# Editing a minibinder against a DUF7768 protein

The target is a DUF7768 domain-containing protein from Gammaproteobacteria.

Target sequence: MQTKLIYVAGPYRGVTQEAIKLNIAVAKQVGKLVAQKGWMPVIPHLNTCEFELIAPELKDEFWLEGTMELMRRCWAVVLCPGWQNSSGTLAEIKEAKRLNLTVYETEHHVPKLEALWS

Starting binder: RIFKDKDEAAEYILNKFKNVEDKAKFKFYVNDYVDLLKEIAEEDDELGLTKEELEEVGELVIERAQ

Predicted starting complex, target first:
């Protein structure tokens, strides 16, 4: 069975470091749930977490463009709760739709990967 | 600790979904988010609230949105 990548899209930024930690924890949990369904999750929150602390000279555009490229290489996208108020996530949804990637509004909608083998 | 009490958590979640106009979708998204938080609370205590407290937070959010 071929590995299928699923991009976990969701809010990263928050007013406080606590809000950022919460967004990361939520993305990690969504990633766990889709992994249990057989998908390989691509979780930008884990890939680039804390870089705003150790590489502050790189602007937001660098990270947003890089994670957008990660999404383009995935088979599908799953959204974390709260995407409605995240400009970064909304931009990712727009690009995913332009590329005809399937966008699951919640991890509950993500099928078990084996169910796609008919 | 991410949340100091249930009121702080409820207000955070209310704000997170404030632009969801459909009441049925709002309830679904809130309950979905709370379920994820309860799962996270089973793994560690960084949220500052127990699984049971998070269930109560979900009820507070729905109540305050009316």

All structures and changes in binding described here are computed, and none has been measured.

1. Assuming the Y29S/L36V variant were built, would it be expected to beat the starting binder? On the binder's second helix, Tyr29 hydrogen-bonds to the target's Glu105, and Leu36 rests against its Gln29, Val30 and Pro81. Result: Probably not; it would fall far short. No reliable bound arrangement emerges. Both side chains shrink, plausibly costing polar reach and hydrophobic contact together, but neither can be blamed individually.

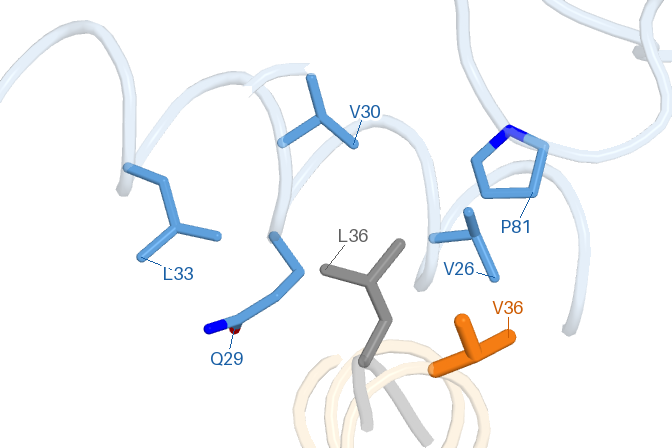
L36V, overlaid on the starting pose near target Val26, Gln29, Val30, Leu33 and Pro81, with the old side chain gray, the new one orange and target residues blue. Throughout, dashed lines are the polar contacts of just the one model drawn; the text counts only contacts that most of the models share.

2. Is K16R with D32H a neutral change for binding? Lys16, on the binder's first helix, touches target Gly82 and makes a backbone hydrogen bond to Asn85. Asp32, on the second, hydrogen-bonds to target Thr106 and His108. Result: No, it's predicted to be beneficial, and becomes the running best. Arg16 hydrogen-bonds to target Asn23 and the Pro81 backbone. His32 lies against target Pro81, Thr106 and Glu107, hydrogen-bonding to the last. Arginine offers more donors, and histidine removes a negative charge beside a glutamate, so either could help.

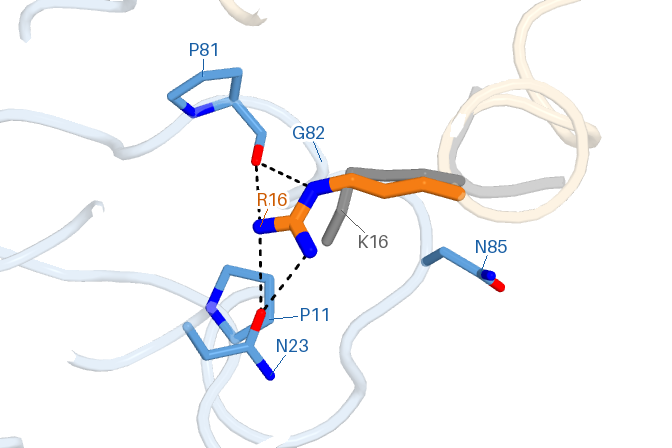
K16R with target Pro11, Asn23, Pro81, Gly82 and Asn85.

3. Would L36V with E46W disrupt binding? The binder's Leu36 now contacts target Val30 and Pro81, while its loop residue Glu46 only grazes target Lys21. Result: Yes, predicted binding suffers. Val36 touches target Val26, Gln29 and Pro81, and Trp46 covers Lys21, Leu22 and Ala25. However, binder Ile2 loses target Lys21 and Leu22, and Arg16 loses its bond to target Pro81. The bulky indole may displace existing contacts as it makes its own.

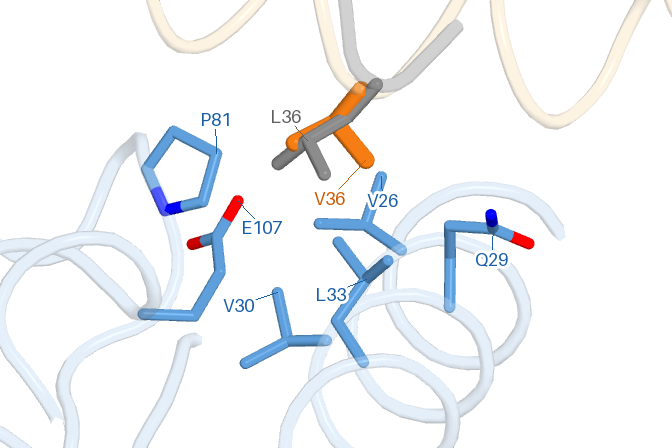
L36V with target Val26, Gln29, Val30, Leu33, Pro81 and Glu107.

4. Is the binder predicted to bind better with R16K and Y33L? Its Arg16 bonds to target Asn23 and the Pro81 backbone, and Tyr33, on the second helix, sits against target Val26 and Pro81. Result: No, the prediction is about the same, so neither edit is kept. Lys16 resumes its original contacts, and Leu33 holds only target Pro81. This hints that histidine supplied much of the earlier gain.

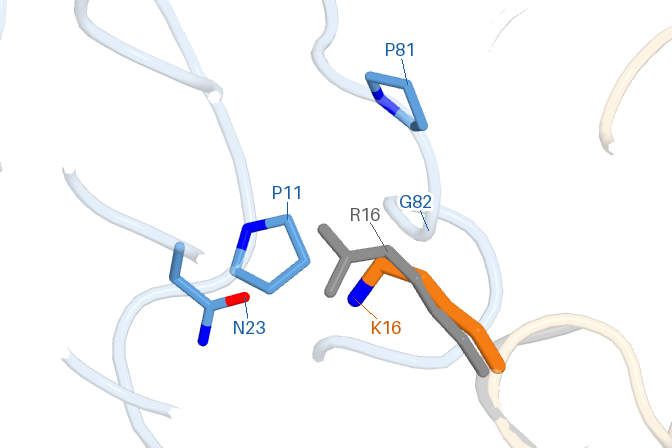
R16K with target Pro11, Asn23, Pro81 and Gly82.

5. If I introduce V20H, does binding go down? Val20, in the loop after the binder's first helix, leans on target Gln84. Result: No, it is expected to hold steady, and valine stays. Histidine also meets target Gln84, though binder Asn19 loses its hydrogen bond to target Asn85. This spot seems tolerant of a larger, more polar residue.

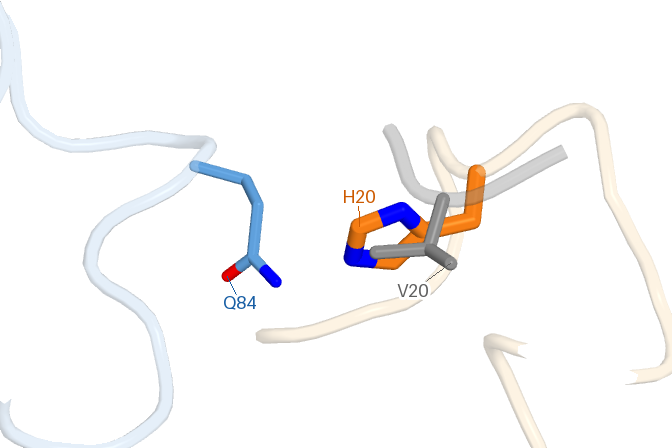
V20H beside target Gln84.

6. Would a Y12L/N19D variant, if built, be expected to outdo the running best? Tyr12, on the binder's first helix, contacts target Leu22, and loop residue Asn19 touches and hydrogen-bonds to target Asn85. Result: Most likely, yes, and both edits carry forward. Leu12 still meets target Leu22, Asp19 only brushes Asn85, and binder Arg16 loses its bond to the target's Pro81 backbone. These contacts do not explain the gain.

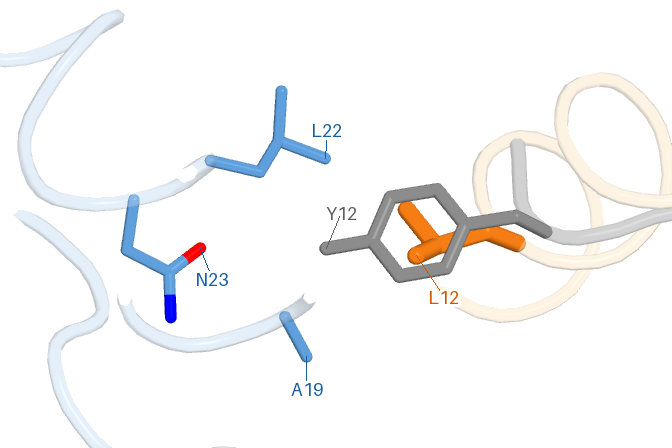
Y12L with target Ala19, Leu22 and Asn23.

7. As far as binding goes, is L12Y with L37E neutral? The binder's Leu12 rests on target Leu22, and Leu37, on its second helix, lightly touches target Leu22 and Val26. Result: No, it's predicted to be highly detrimental, with no dependable placement on the target. Tyrosine was accommodated at 12 earlier, so suspicion falls on Glu37, whose charge could be costly near hydrophobic target residues or within the binder's own fold.

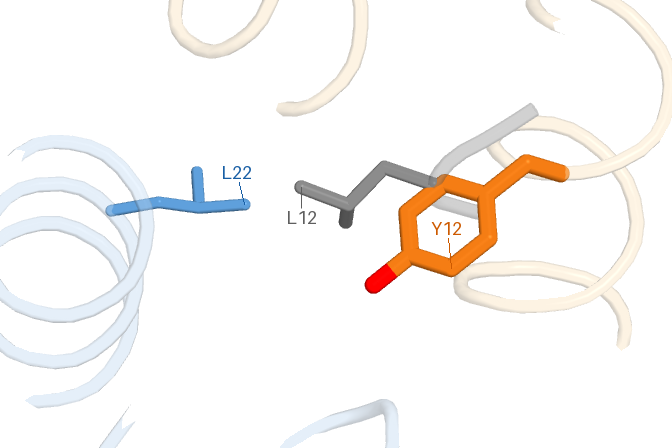
L12Y beside target Leu22.

8. Would Y33F and L36V disrupt binding? The binder's Tyr33 contacts target Val26 and Pro81, and its Leu36 contacts Val30 and Pro81. Result: No, modelled binding looks undisturbed, and the running best stands. Both new residues keep target Pro81, and Val36 picks up Gln29, while binder Phe17 loses Pro81. The Tyr33 hydroxyl seems dispensable. Since valine is tolerated here, Y29S becomes the likelier culprit in the first variant.

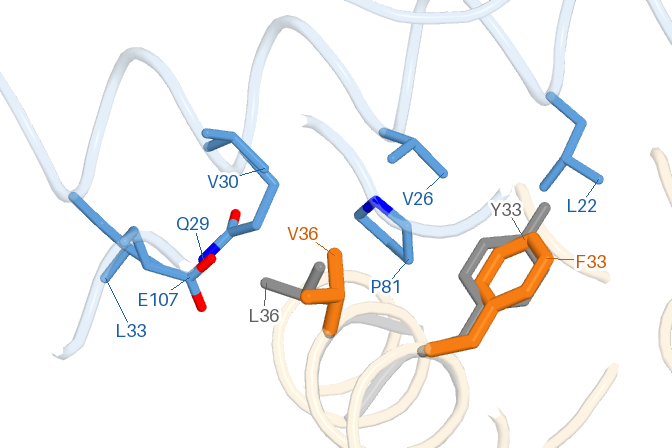
L36V and Y33F with target Leu22, Val26, Gln29, Val30, Leu33, Pro81 and Glu107.

9. Does E39G improve the binder's predicted binding? Glu39, on its second helix, hydrogen-bonds to target Gln29. Result: No, computed binding is about the same, and glutamate stays. Glycine scarcely reaches target Gln29, so the bond apparently adds little, as is common when water can replace a polar partner.

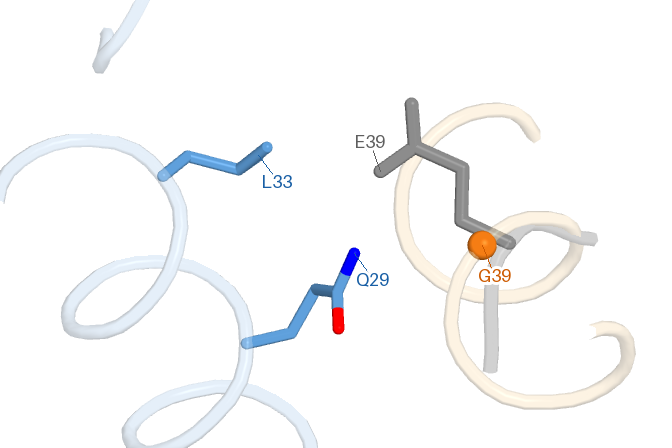
E39G with target Gln29 and Leu33.

10. If I introduce H32D along with E39G, does binding go down? The binder's His32 nestles against target Pro81, Thr106 and Glu107, bonding to Glu107, while its Glu39 bonds to target Gln29. Result: Yes, it drops in the prediction. Asp32 recovers its hydrogen bonds to target Thr106 and His108, and Gly39 again makes little contact. Because E39G alone is neutral, the loss points to position 32, where the ring's packing and Glu107 bond seem worth more than aspartate's bonds.

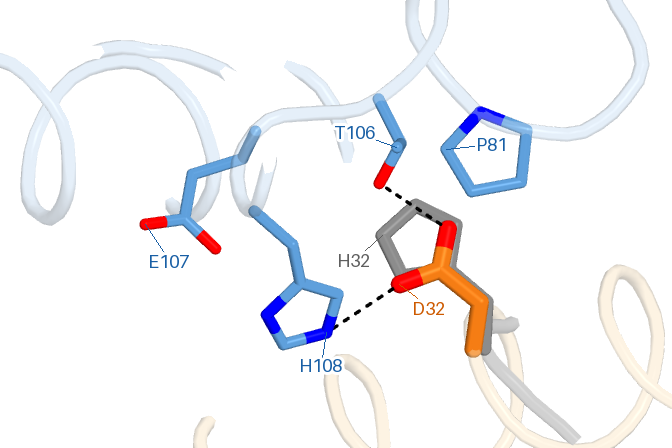
H32D with target Pro81, Thr106, Glu107 and His108.

11. Assuming the D5N/E39D variant were built, would it be expected to beat the running best? Asp5, in the binder's opening loop, has no consistent target contact, and Glu39 bonds to target Gln29. Result: Probably not; they'd be even, so nothing changes. Asn5 also stays clear, and the shorter Asp39 only skims target Gln29, again suggesting that bond is optional.

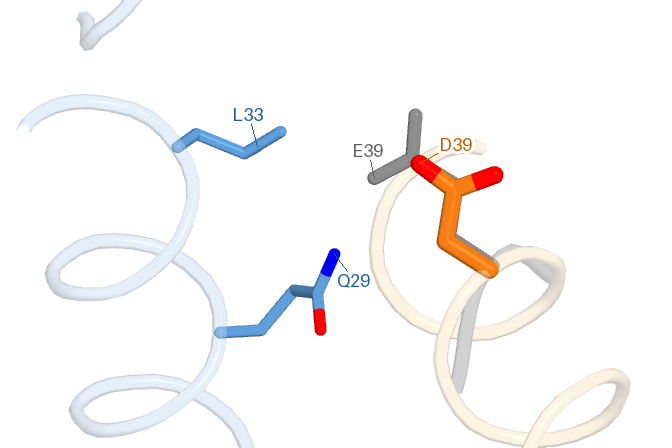
E39D with target Gln29 and Leu33.

12. Is F3L with R16L neutral for binding? Phe3, in the binder's opening loop, lies on target Leu22. Arg16 hydrogen-bonds to target Asn23 and makes a backbone bond to Asn85. Result: Yes, neutral by prediction, and neither is kept. Leu3 retains only a faint contact with target Leu22, and Leu16 settles against Gly82. Nonpolar contact may make up for arginine's lost bonds.

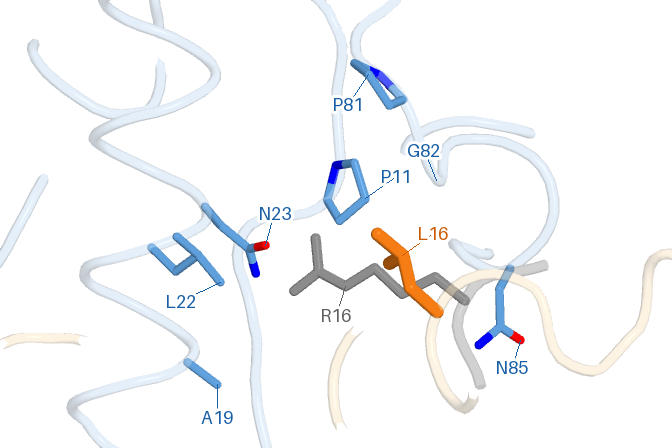
R16L with target Pro11, Ala19, Leu22, Asn23, Pro81, Gly82 and Asn85.

13. Would L12F and L36F disrupt binding? The binder's Leu12 touches target Leu22, and its Leu36 touches Val30 and Pro81. Result: Yes, the modelled disruption is severe. Phe12 adds target Ala19, and Phe36 spreads across Gln29, Val30, Leu33, Pro81 and Glu107. Meanwhile binder Phe17, His32 and Tyr33 lose packing against target Pro81, Glu107 and Val26, respectively. The ring at 36 may wedge its neighbors out of place, though Phe12 could contribute.

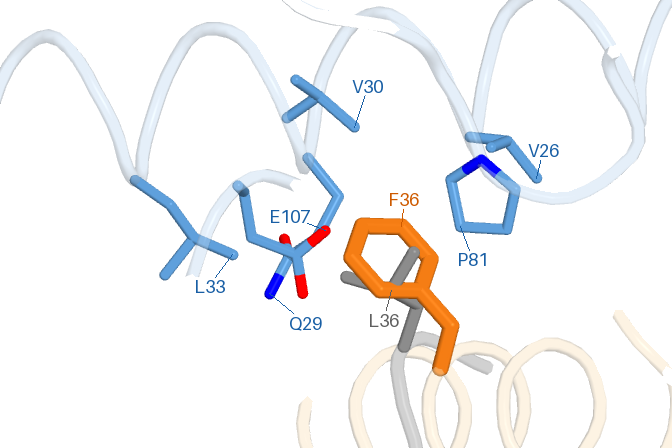
L36F with target Val26, Gln29, Val30, Leu33, Pro81 and Glu107.

14. Is the binder expected to bind better with K18T and H32T? Its loop residue Lys18 hardly meets target Asn85, while His32 engages target Pro81, Thr106 and Glu107. Result: No, it is predicted to bind worse. Thr18 gains a hydrogen bond to target Asn85, but Thr32 makes no lasting contact. Binder Leu12, Phe17 and Phe28 also lose their packing on the target. Threonine probably lacks the reach that position 32 needs.

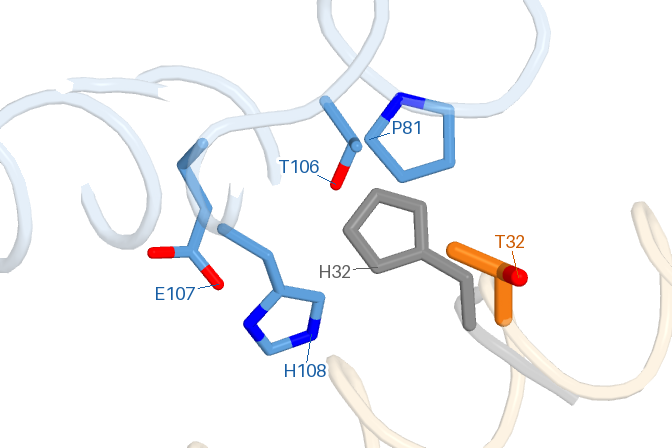
H32T with target Pro81, Thr106, Glu107 and His108.

15. So if I introduce L12E, does binding go down? The binder's Leu12 sits against target Leu22. Result: No, predicted binding goes up, making this the running best. Glu12 keeps that contact, presumably through its carbon chain. Binder Arg16 regains its bond to the target's Pro81 backbone and lies against Pro81 and Gly82. Glutamate sits one helical turn from the arginine and may steady it by charge attraction.

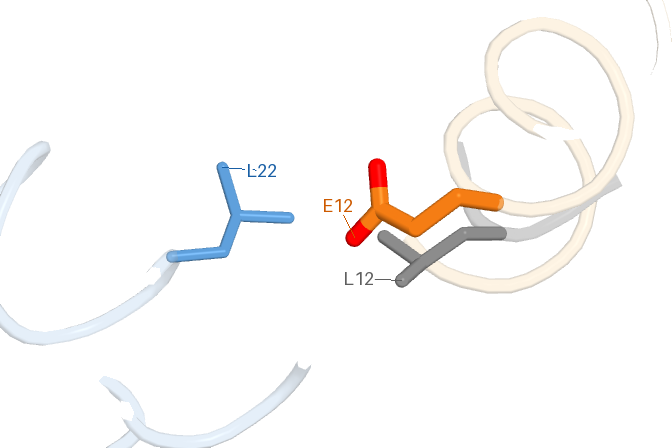
L12E beside target Leu22.

16. Would an E12Y/L36V variant, if built, be expected to beat the running best? The binder's Glu12 touches target Leu22, and its Leu36 now touches only target Pro81. Result: Probably not; it would fall short. Tyr12 keeps target Leu22, and Val36 adds Gln29. Binder Arg16 swaps its bonds to target Asn23 and Pro81 for ones to Gly82 and Asn85. With valine tolerated in variant 8, losing glutamate is the likelier cause.

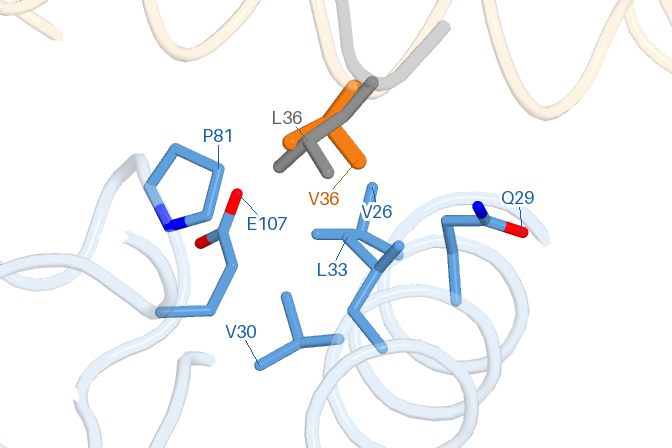
L36V with target Val26, Gln29, Val30, Leu33, Pro81 and Glu107.

The best design overall is variant 15, carrying Y12E, K16R, N19D and D32H. It has a confidently modelled interface and is predicted to bind far better than the start.

Final binder: RIFKDKDEAAEEILNRFKDVEDKAKFKFYVNHYVDLLKEIAEEDDELGLTKEELEEVGELVIERAQ

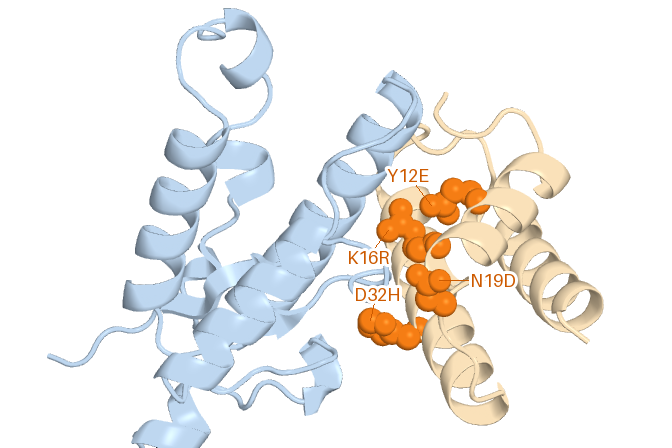
The final complex, with the target pale blue, the binder pale orange and side chains that differ from the start as orange spheres.

The predictions favor a binder that surrounds target Pro81, here with Arg16, Phe17, His32, Tyr33 and Leu36. They also favor nonpolar cover for the neighboring target helix, with binder Ile2 and Phe3 on Leu22, and Ile40 on Ala25 and Val26.

The clearest modelled preferences are histidine at binder position 32, packing and hydrogen-bonding at target Glu107, and glutamate at 12, perhaps supporting Arg16. Position 16 accepted lysine and leucine in paired edits before Glu12 arrived. Position 33 accepts several hydrophobic side chains, 36 seems to suit a modest aliphatic one, and 5, 20 and 39 appear forgiving.

The predictions discourage aspartate or threonine at binder position 32. On less certain evidence from paired edits, they also discourage shortening Tyr29, which reaches target Glu105, putting a charge at 37, and placing large rings at 12, 36 or 46.